A leucine in a surface loop, ringed by hydrophobic side chains of the starting binder, is the landmark of the site on our target, a DUF2493 domain-containing protein from Methylobacterium. Around it lie a strand, a short helix and further loops.

The target sequence is: MTRVLICGGRDFVLYARGRAFLDAHHQRTPFSLVLIGLDPRRQFGADDMADRWAEERGIDRILFPPNWVLRGKGGGPHRNGLMISALNVDFQPEKVIGFQTGGPGTTDMLKRARAAGLEVVEARA

The starting design, an 80-residue minibinder, is: DERLDAFEDSLSYAQDALQRGDPEEAAYAFIQAAERFNELRDEFASDDGGGGSNSDRRRYRRLLRRFRRVINLYIIRDRR

Predicted starting complex, target first:
């Protein structure tokens, strides 16, 4: 079983294809924990799709909102770093799945994942 | 140590938010605790760069156990 970070574009709208991609990967390599950069006050895009998918499949998940209080406008990129490194080893992601739509946030997340030596899968939804 | 104090305060806040059962407040409390942990991890992970006394290292390890408990309470889990 694998801890997986799921990320993707804020403008990602192909939920049915995204869910099918996740189902196929989950069936081959079951996910034990999903890490999602979702702000509970702003639920849209690939993060919202991943959150709903994990809930419907009964997969445990951790939501990482931006730290607006401490970081303000820089909350998103800083949160991306925290998702890889800020938890102890029991909860750190082992694999990253990205639903890239061309935006800088997903690009930043995938770059950080590769630099940390994590397996990175880009979905062609 | 002011950083250990800040980490402990953030963990207490997260535990209180989780006890109140407000998922949005819990999420924001969680990310603040994760930030404080990240500020400390490099300092206490290095034998050479590890600051502080043996009591500081014992306090850090105690706070890590609290953080693990906070994470376990925060995880949205399937109970079925």
């Amino acid at each position: 079983m694998t801890r997986v970070l799921i990320c993707g574009g804020r403008d990602f709208v192909l939920y049915a294809r995204g869910r099918a991609f996740l189902d196929a990967h989950h069936q081959r390599t079951p996910f034990s924990l999903v890490l999602i950069g979702l702000d509970p006050r702003r639920q849209f895009g690939a993060d919202d799709m991943a959150d709903r998918w994990a809930e419907e499949r009964g997969i445990d998940r951790i939501l990482f909102p931006p730290n607006w209080v401490l970081r303000g406008k820089g909350g998103g990129p800083h949160r991306n770093g925290l998702m890889i490194s800020a938890l102890n080893v029991d909860f750190q992601p082992e694999k990253v799945i990205g639903f890239q739509t061309g935006g800088p946030g997903t690009t930043d997340m995938l770059k950080r994942a590769r630099a940390a030596g994590l397996e990175v899968v880009e979905a062609r939804a | 140590d002011e950083r250990l104090d800040a980490f402990e305060d953030s963990l207490s806040y997260a535990q209180d938010a989780l006890q109140r059962g407000d998922p949005e407040e819990a999420a924001y409390a969680f990310i603040q605790a994760a930030e404080r942990f990240n500020e400390l991890r490099d300092e206490f992970a290095s034998d050479d760069g590890g600051g502080g006394s043996n009591s500081d290292r014992r306090r850090y390890r105690r706070l890590l156990r609290r953080f693990r408990r906070v994470i376990n309470l925060y995880i949205i889990r399937d109970r079925r």

Every complex here is a computer model, so the structures and binding outcomes are predictions and nothing is measured. The leucine is target L87, and the binder meets this site with its second and third helices and its tail. Each design makes substitutions in the parent sequence, meaning the best binder so far, and is compared with it.

What happens with Y74->R and D78->N together? Binder Y74 rests on target I62 and L63 and hydrogen bonds to the L63 backbone, while binder D78 touches target G58. Predicted affinity is far lower. The model cannot place this binder with confidence, so there are no new contacts to read. Losing the ring beside the strand may matter, but the substitutions cannot be separated.

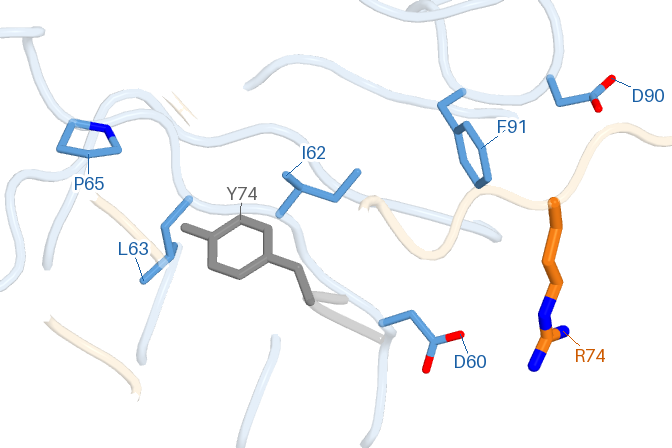
Y74->R, laid onto the parent's pose near target I62 and L63, with the old side chain gray, the new one orange and target residues blue. In every panel, a dashed line is a polar contact in that particular model; some don't hold up in repeat predictions, and the text doesn't count them.

Can aliphatic side chains replace aromatic ones, as in F30->L with F37->I? Binder F30 lies against target I62, F64 and L87, and binder F37 against A86 and L87. The result is a large predicted loss. The new leucine finds no stable contact and the isoleucine only grazes target A86. Both let go of target L87, which suggests that this hydrophobic patch is left poorly covered.

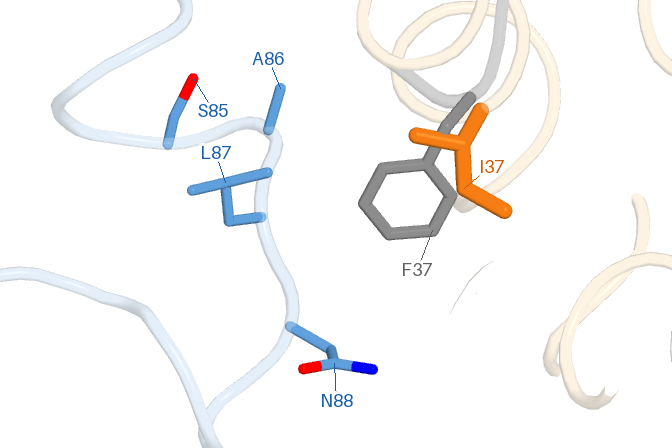
F37->I beside target A86 and L87.

What if F30->L is paired with A27->E instead? Binder A27 sits against target P40 and P65, a helical turn from F30 and its hydrophobic patch. This pair is expected to hurt badly. No reliable pose emerges. A glutamate may fit poorly between prolines, though F30->L is common to both of these designs and could be responsible.

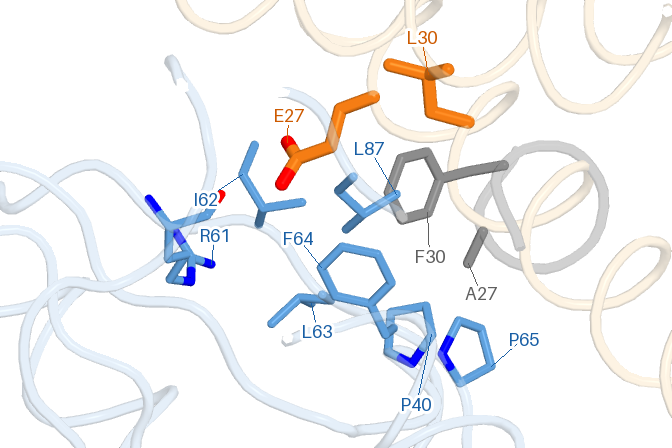
F30->L and A27->E near target P40, I62, F64, P65 and L87.

How does the tail take I75->V and I76->P? Binder I75 contacts target L33, D60, I62 and F91. Binder I76 lies on target R61 and L63 and makes a backbone-to-backbone hydrogen bond with R61. The predicted effect is strongly negative, and the binder's position becomes uncertain. Proline has no amide hydrogen and restricts the backbone, so it could disrupt pairing with the strand, while valine offers less surface.

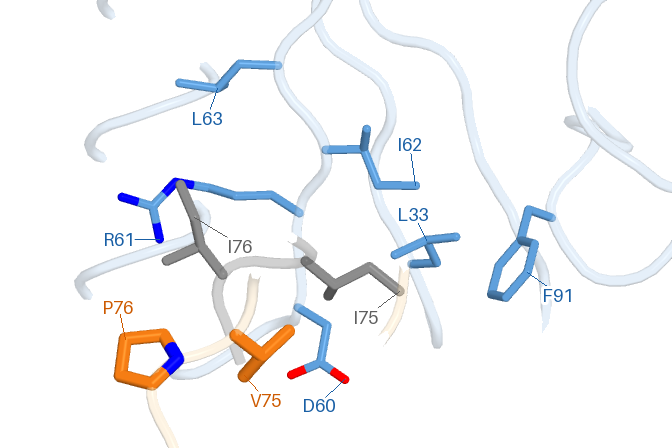
I75->V and I76->P, laid onto the parent's pose near target R61, I62, L63 and F91.

What do I31->V and R41->K do? Binder I31 touches target F64, P65, N67 and L82, and binder R41 hydrogen bonds to target S85 and its backbone. Predicted affinity is essentially unchanged, and the parent sequence stays. Valine keeps target F64 and P65 while giving up the others, and lysine reproduces the bonds to S85. Preserving each side chain's chemical character is probably enough here.

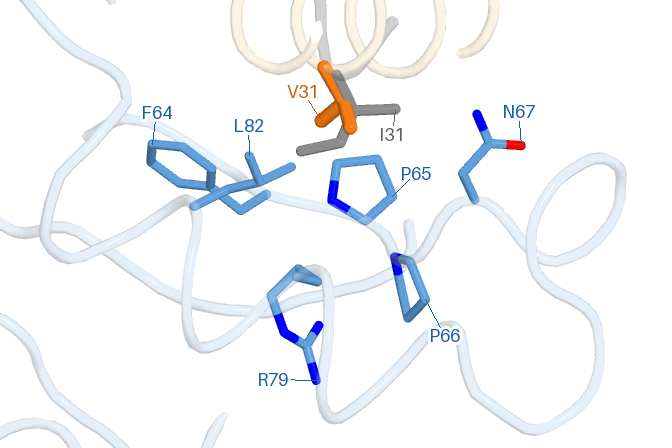
I31->V near target F64, P65, N67 and L82.

How does Y74->R fare alongside E24->L? Binder E24 touches target P40 and forms a salt bridge with target R41, while binder Y74 covers I62 and L63 on the strand. We get a predicted loss. Leucine still touches target R41, without the salt bridge. Arginine keeps the hydrogen bond to the target L63 backbone but loses the ring's packing, hinting that the bond alone is insufficient, although either substitution could carry the cost.

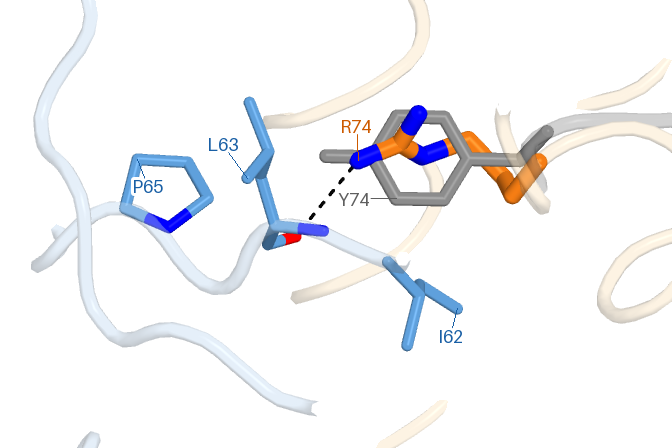
Y74->R beside target I62, L63 and P65.

What about F37->E on its own, placing a charge where a ring lies on target A86 and L87? The predicted effect is about neutral, so the parent sequence stands. Glutamate only brushes target A86, and binder R41 picks up a hydrogen bond to that residue's backbone. The ring at 37 appears dispensable, which points toward F30->L as the likelier source of the earlier paired loss.

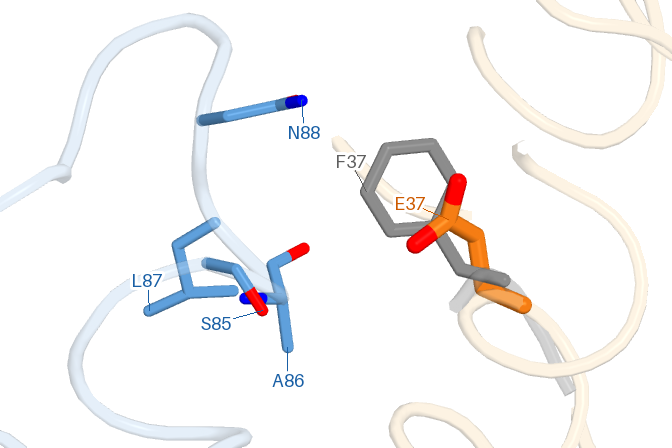
F37->E beside target A86 and L87.

Where do E35->T and F37->N lead? Binder E35 touches target L70, hydrogen bonds to H78 and forms a salt bridge with R71, while binder F37 covers target A86 and L87. Predicted affinity is higher, and this design becomes the parent sequence. Threonine rests against target H78, asparagine hydrogen bonds to the target A86 backbone, and binder L64 gains a backbone hydrogen bond to target N88. Compact polar side chains may let the helices settle against the loop, but neither substitution can take the credit alone.

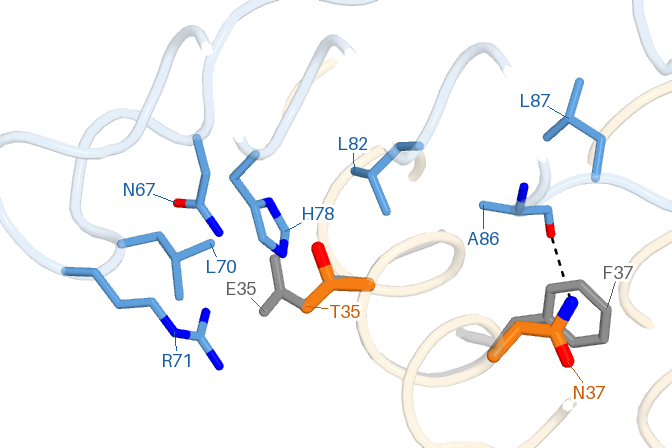
E35->T and F37->N near target R71, H78, A86 and L87.

Is there room for A34->M, where binder A34 scarcely reaches target L82 and A86? The substitution is expected to hurt. Methionine does contact target L82, A86 and L87, but binder F30 leaves L87, and binder N37 and N38 lose their hydrogen bonds to target A86 and S85. The added bulk seems to displace more useful interactions.

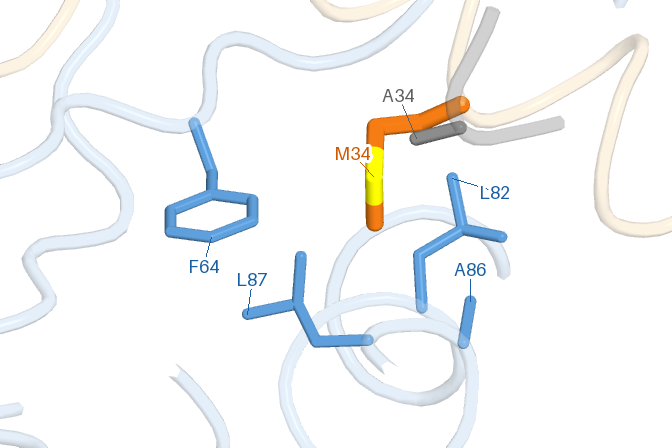
A34->M near target L82, A86 and L87.

Is there room for E24->W, given that binder E24 now only skims target R41 and W68? This is a predicted gain, and the tryptophan is carried forward. Its ring lies against target P40 and R41, and at the other end of the interface binder D78 gains a salt bridge with target R61. A broad aromatic face plausibly suits the proline ring and the flat end of arginine better than a loosely engaged glutamate does.

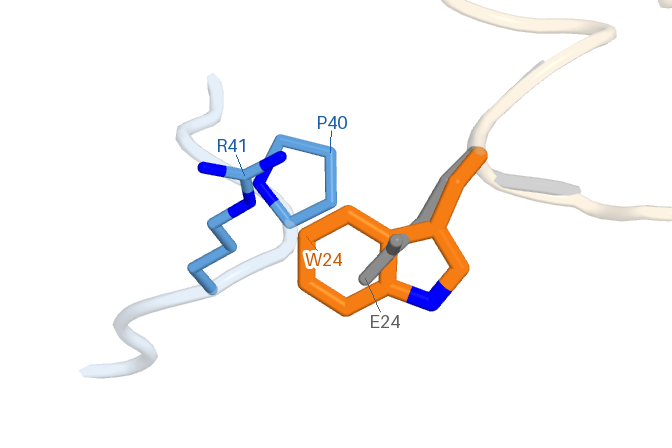
E24->W beside target P40 and R41.

What follows from R68->V with D78->N? Binder R68 lies along target N88 and F91 and forms a salt bridge with D90. Binder D78 pairs with target R61 but sits near the like charge of target E55. Predicted affinity is lower. Valine hardly reaches target N88 or F91, while asparagine touches target G58 and forms hydrogen bonds with I59 and D60. Both salt bridges are gone, and the new tail contacts apparently do not compensate.

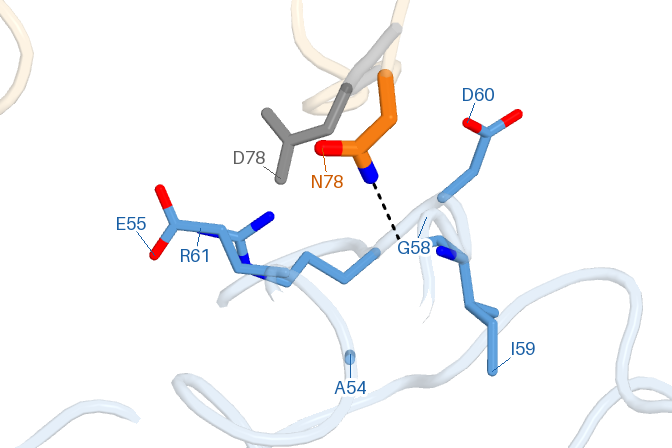
D78->N near target E55, G58, I59, D60 and R61.

How about N37->E with I75->A? Binder N37 hydrogen bonds to the target A86 backbone, and binder I75 contacts target D60, I62 and F91. The predicted loss is large. Glutamate makes no lasting contact, alanine retains only target I62 and F91, and binder N38 loses its bond to target S85. Since glutamate at 37 was tolerated in an earlier parent, the shrunken side chain at 75 is a suspect, though giving up the asparagine may also cost.

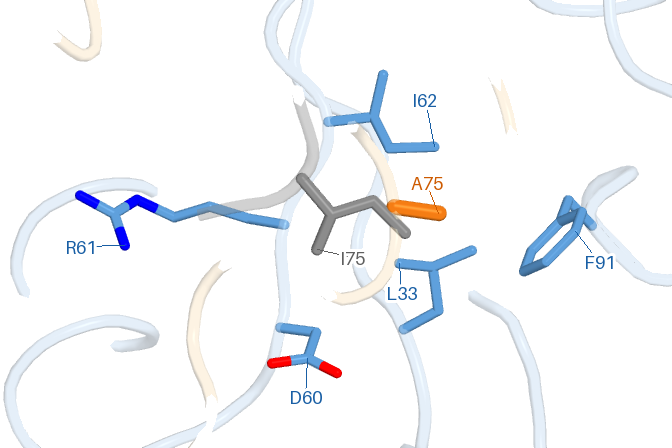
I75->A near target D60, I62 and F91.

What does R68->V do alone, replacing the arginine that reaches target N88, D90 and F91? The predicted effect is negative. Valine again makes only glancing contact, the bridge to target D90 is absent, and binder L64 loses its backbone bond to target N88. This substitution is enough for a loss without D78->N, suggesting that the position benefits from length and positive charge.

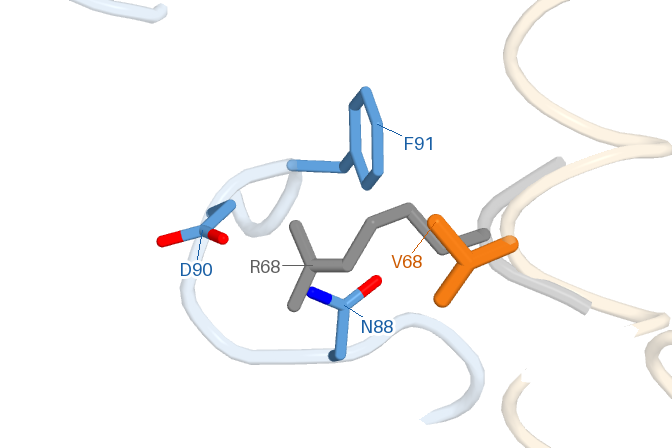
R68->V near target N88, D90 and F91.

Does N38->R suit the spot where binder N38 touches target L82 and A86 and hydrogen bonds to S85? It is expected to hurt. Arginine keeps only the contact with target L82. Although it has hydrogen bond donors to spare, it is probably too long to present them to a serine so close by.

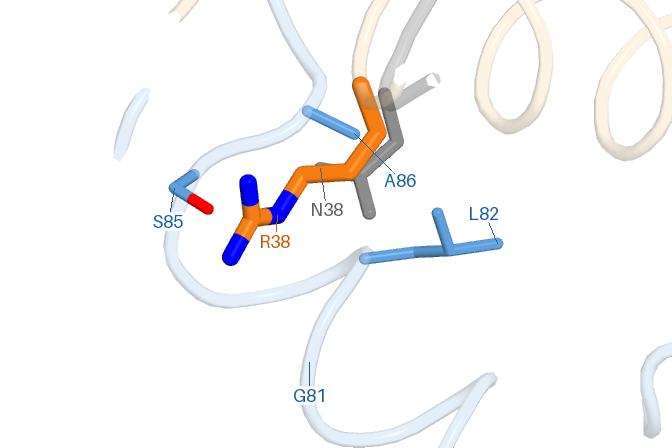
N38->R near target L82, S85 and A86.

How much does one methyl group matter in I71->V, where binder I71 contacts target L87 and F91? Predicted affinity is much lower. Valine holds on to target F91 but no longer reaches L87, and the bond from binder L64 to target N88 disappears. The same swap was tolerated at position 31, so the fit at 71 seems much more exacting.

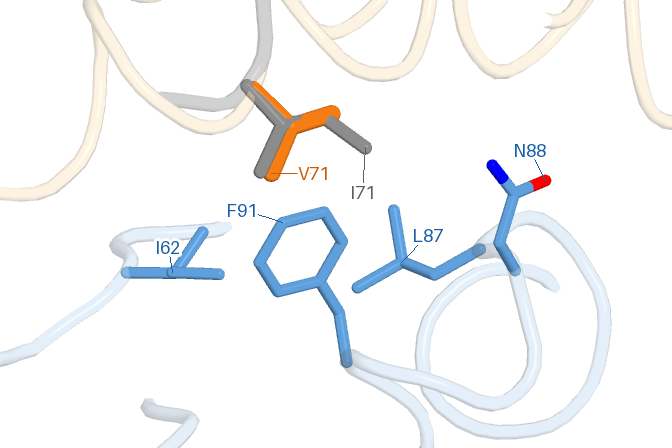
I71->V near target L87 and F91.

What comes of L64->N, when binder L64 meets target N88 through a backbone hydrogen bond? The outcome is a predicted loss. Asparagine keeps that bond and adds another to target N88, while the distant bridge from binder D78 to target R61 lapses. The local contacts do not explain the result, though asparagine does favor a helix less than leucine.

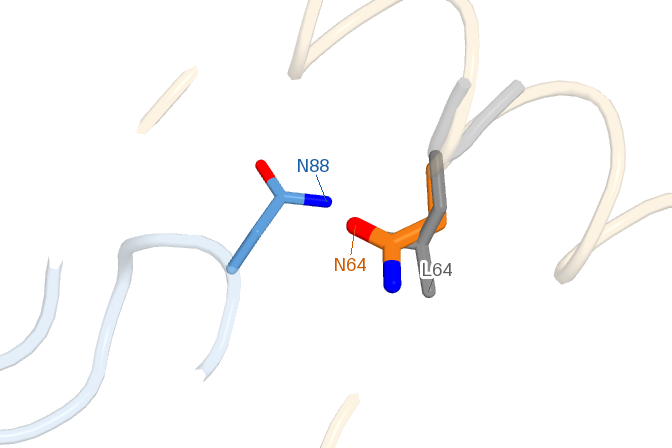
L64->N beside target N88.

Can position 37 take a ring again with N37->W, trading away its hydrogen bond to the target A86 backbone? The predicted effect is sharply negative. Tryptophan reaches target L87, but binder N38 and R41 lose hydrogen bonds to target S85. Phenylalanine once sat here with those bonds intact, so the still larger ring may be crowding its polar neighbors out of position.

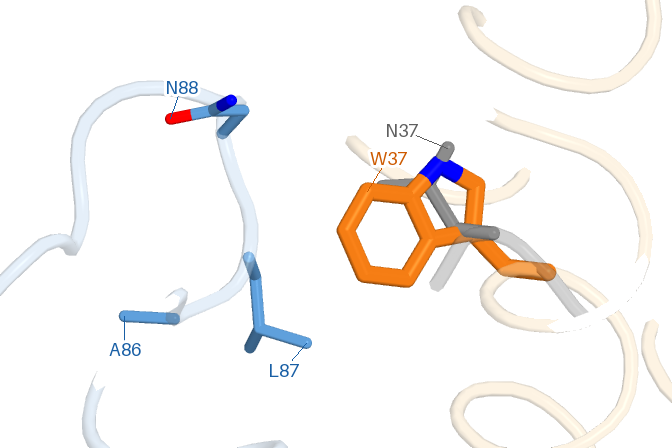
N37->W near target A86 and L87.

Does asparagine serve at another aromatic position, with F30->N replacing the ring on target I62, F64 and L87? It is expected to hurt greatly, and the model finds no dependable placement for the binder. This single substitution isolates position 30. Together with the leucine designs, it suggests that the patch needs a large hydrophobic side chain, which a small amide cannot supply.

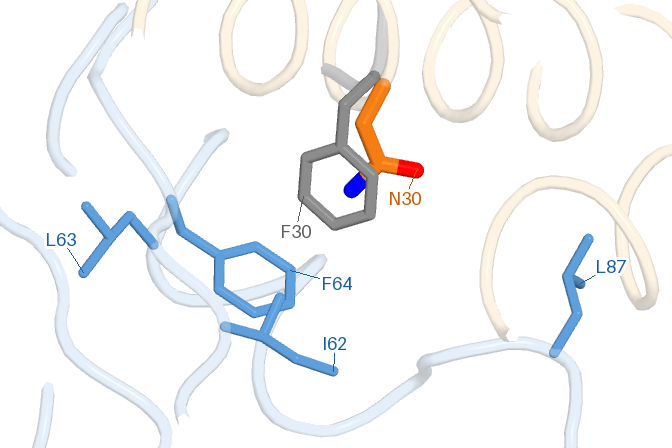
F30->N near target I62, F64 and L87.

What happens with L64->Y and Y74->K? Binder L64 has its backbone bond to target N88, and binder Y74 lies on target I62 and bonds to the L63 backbone. Predicted affinity falls far below that of the parent sequence, and no trustworthy pose remains. The cause cannot be assigned, but every design that exchanges Y74 for a positive side chain shows a predicted loss, always with another substitution present.

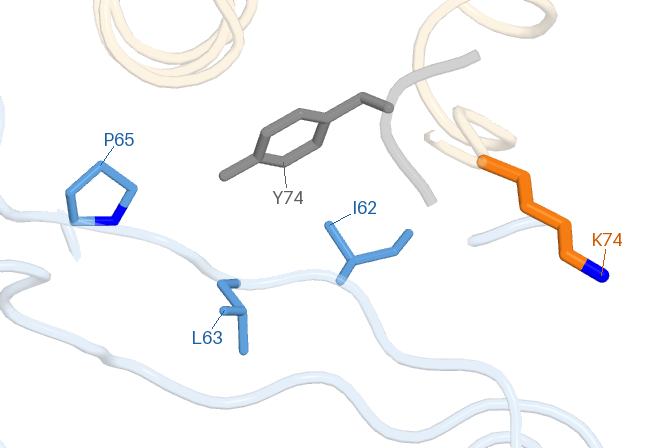
Y74->K, laid onto the parent's pose near target I62, L63 and P65.

The best design overall therefore carries E24->W, E35->T and F37->N. Its predicted affinity is far higher than that of the starting design, and its interface is modeled with confidence.

Its sequence is: DERLDAFEDSLSYAQDALQRGDPWEAAYAFIQAATRNNELRDEFASDDGGGGSNSDRRRYRRLLRRFRRVINLYIIRDRR

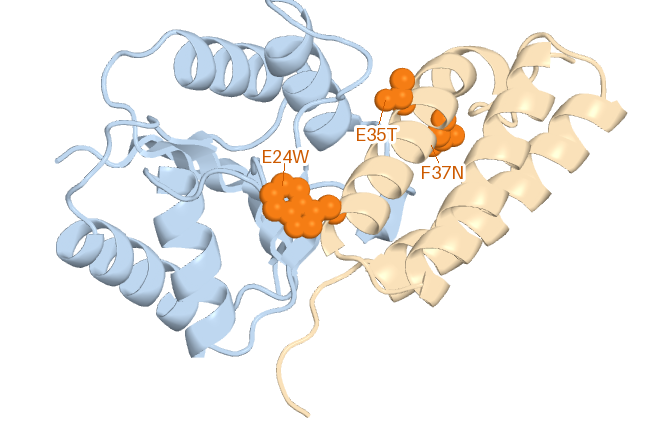
The final complex, with the target pale blue, the binder pale orange and the side chains that differ from the start as orange spheres.

So what does this target want from a binder? The predictions favor a hydrophobic center, with phenylalanine at binder position 30 against target I62, F64 and L87, and isoleucine at 71 reaching L87 and F91. Along the target strand they favor keeping binder Y74, I75 and I76, with their packing and their hydrogen bonds to the target backbone, although that evidence comes from paired substitutions.

Around this center, the models prefer tryptophan at binder position 24 against target P40 and R41, and arginine at 68 reaching target D90. Near target H78, S85 and A86 they favor compact polar residues: threonine at 35 with asparagine at 37, which arrived together, and asparagine at 38. Binder positions 31 and 41 appear to accept conservative replacements, and 64 does best as leucine among the residues tried.

The predictions argue against shrinking binder positions 30, 68 or 71, against methionine at 34, tryptophan at 37 or arginine at 38, and, less directly, against proline at 76 or a positive charge at 74. A new contact is worth having only when the packing and hydrogen bonds around it survive.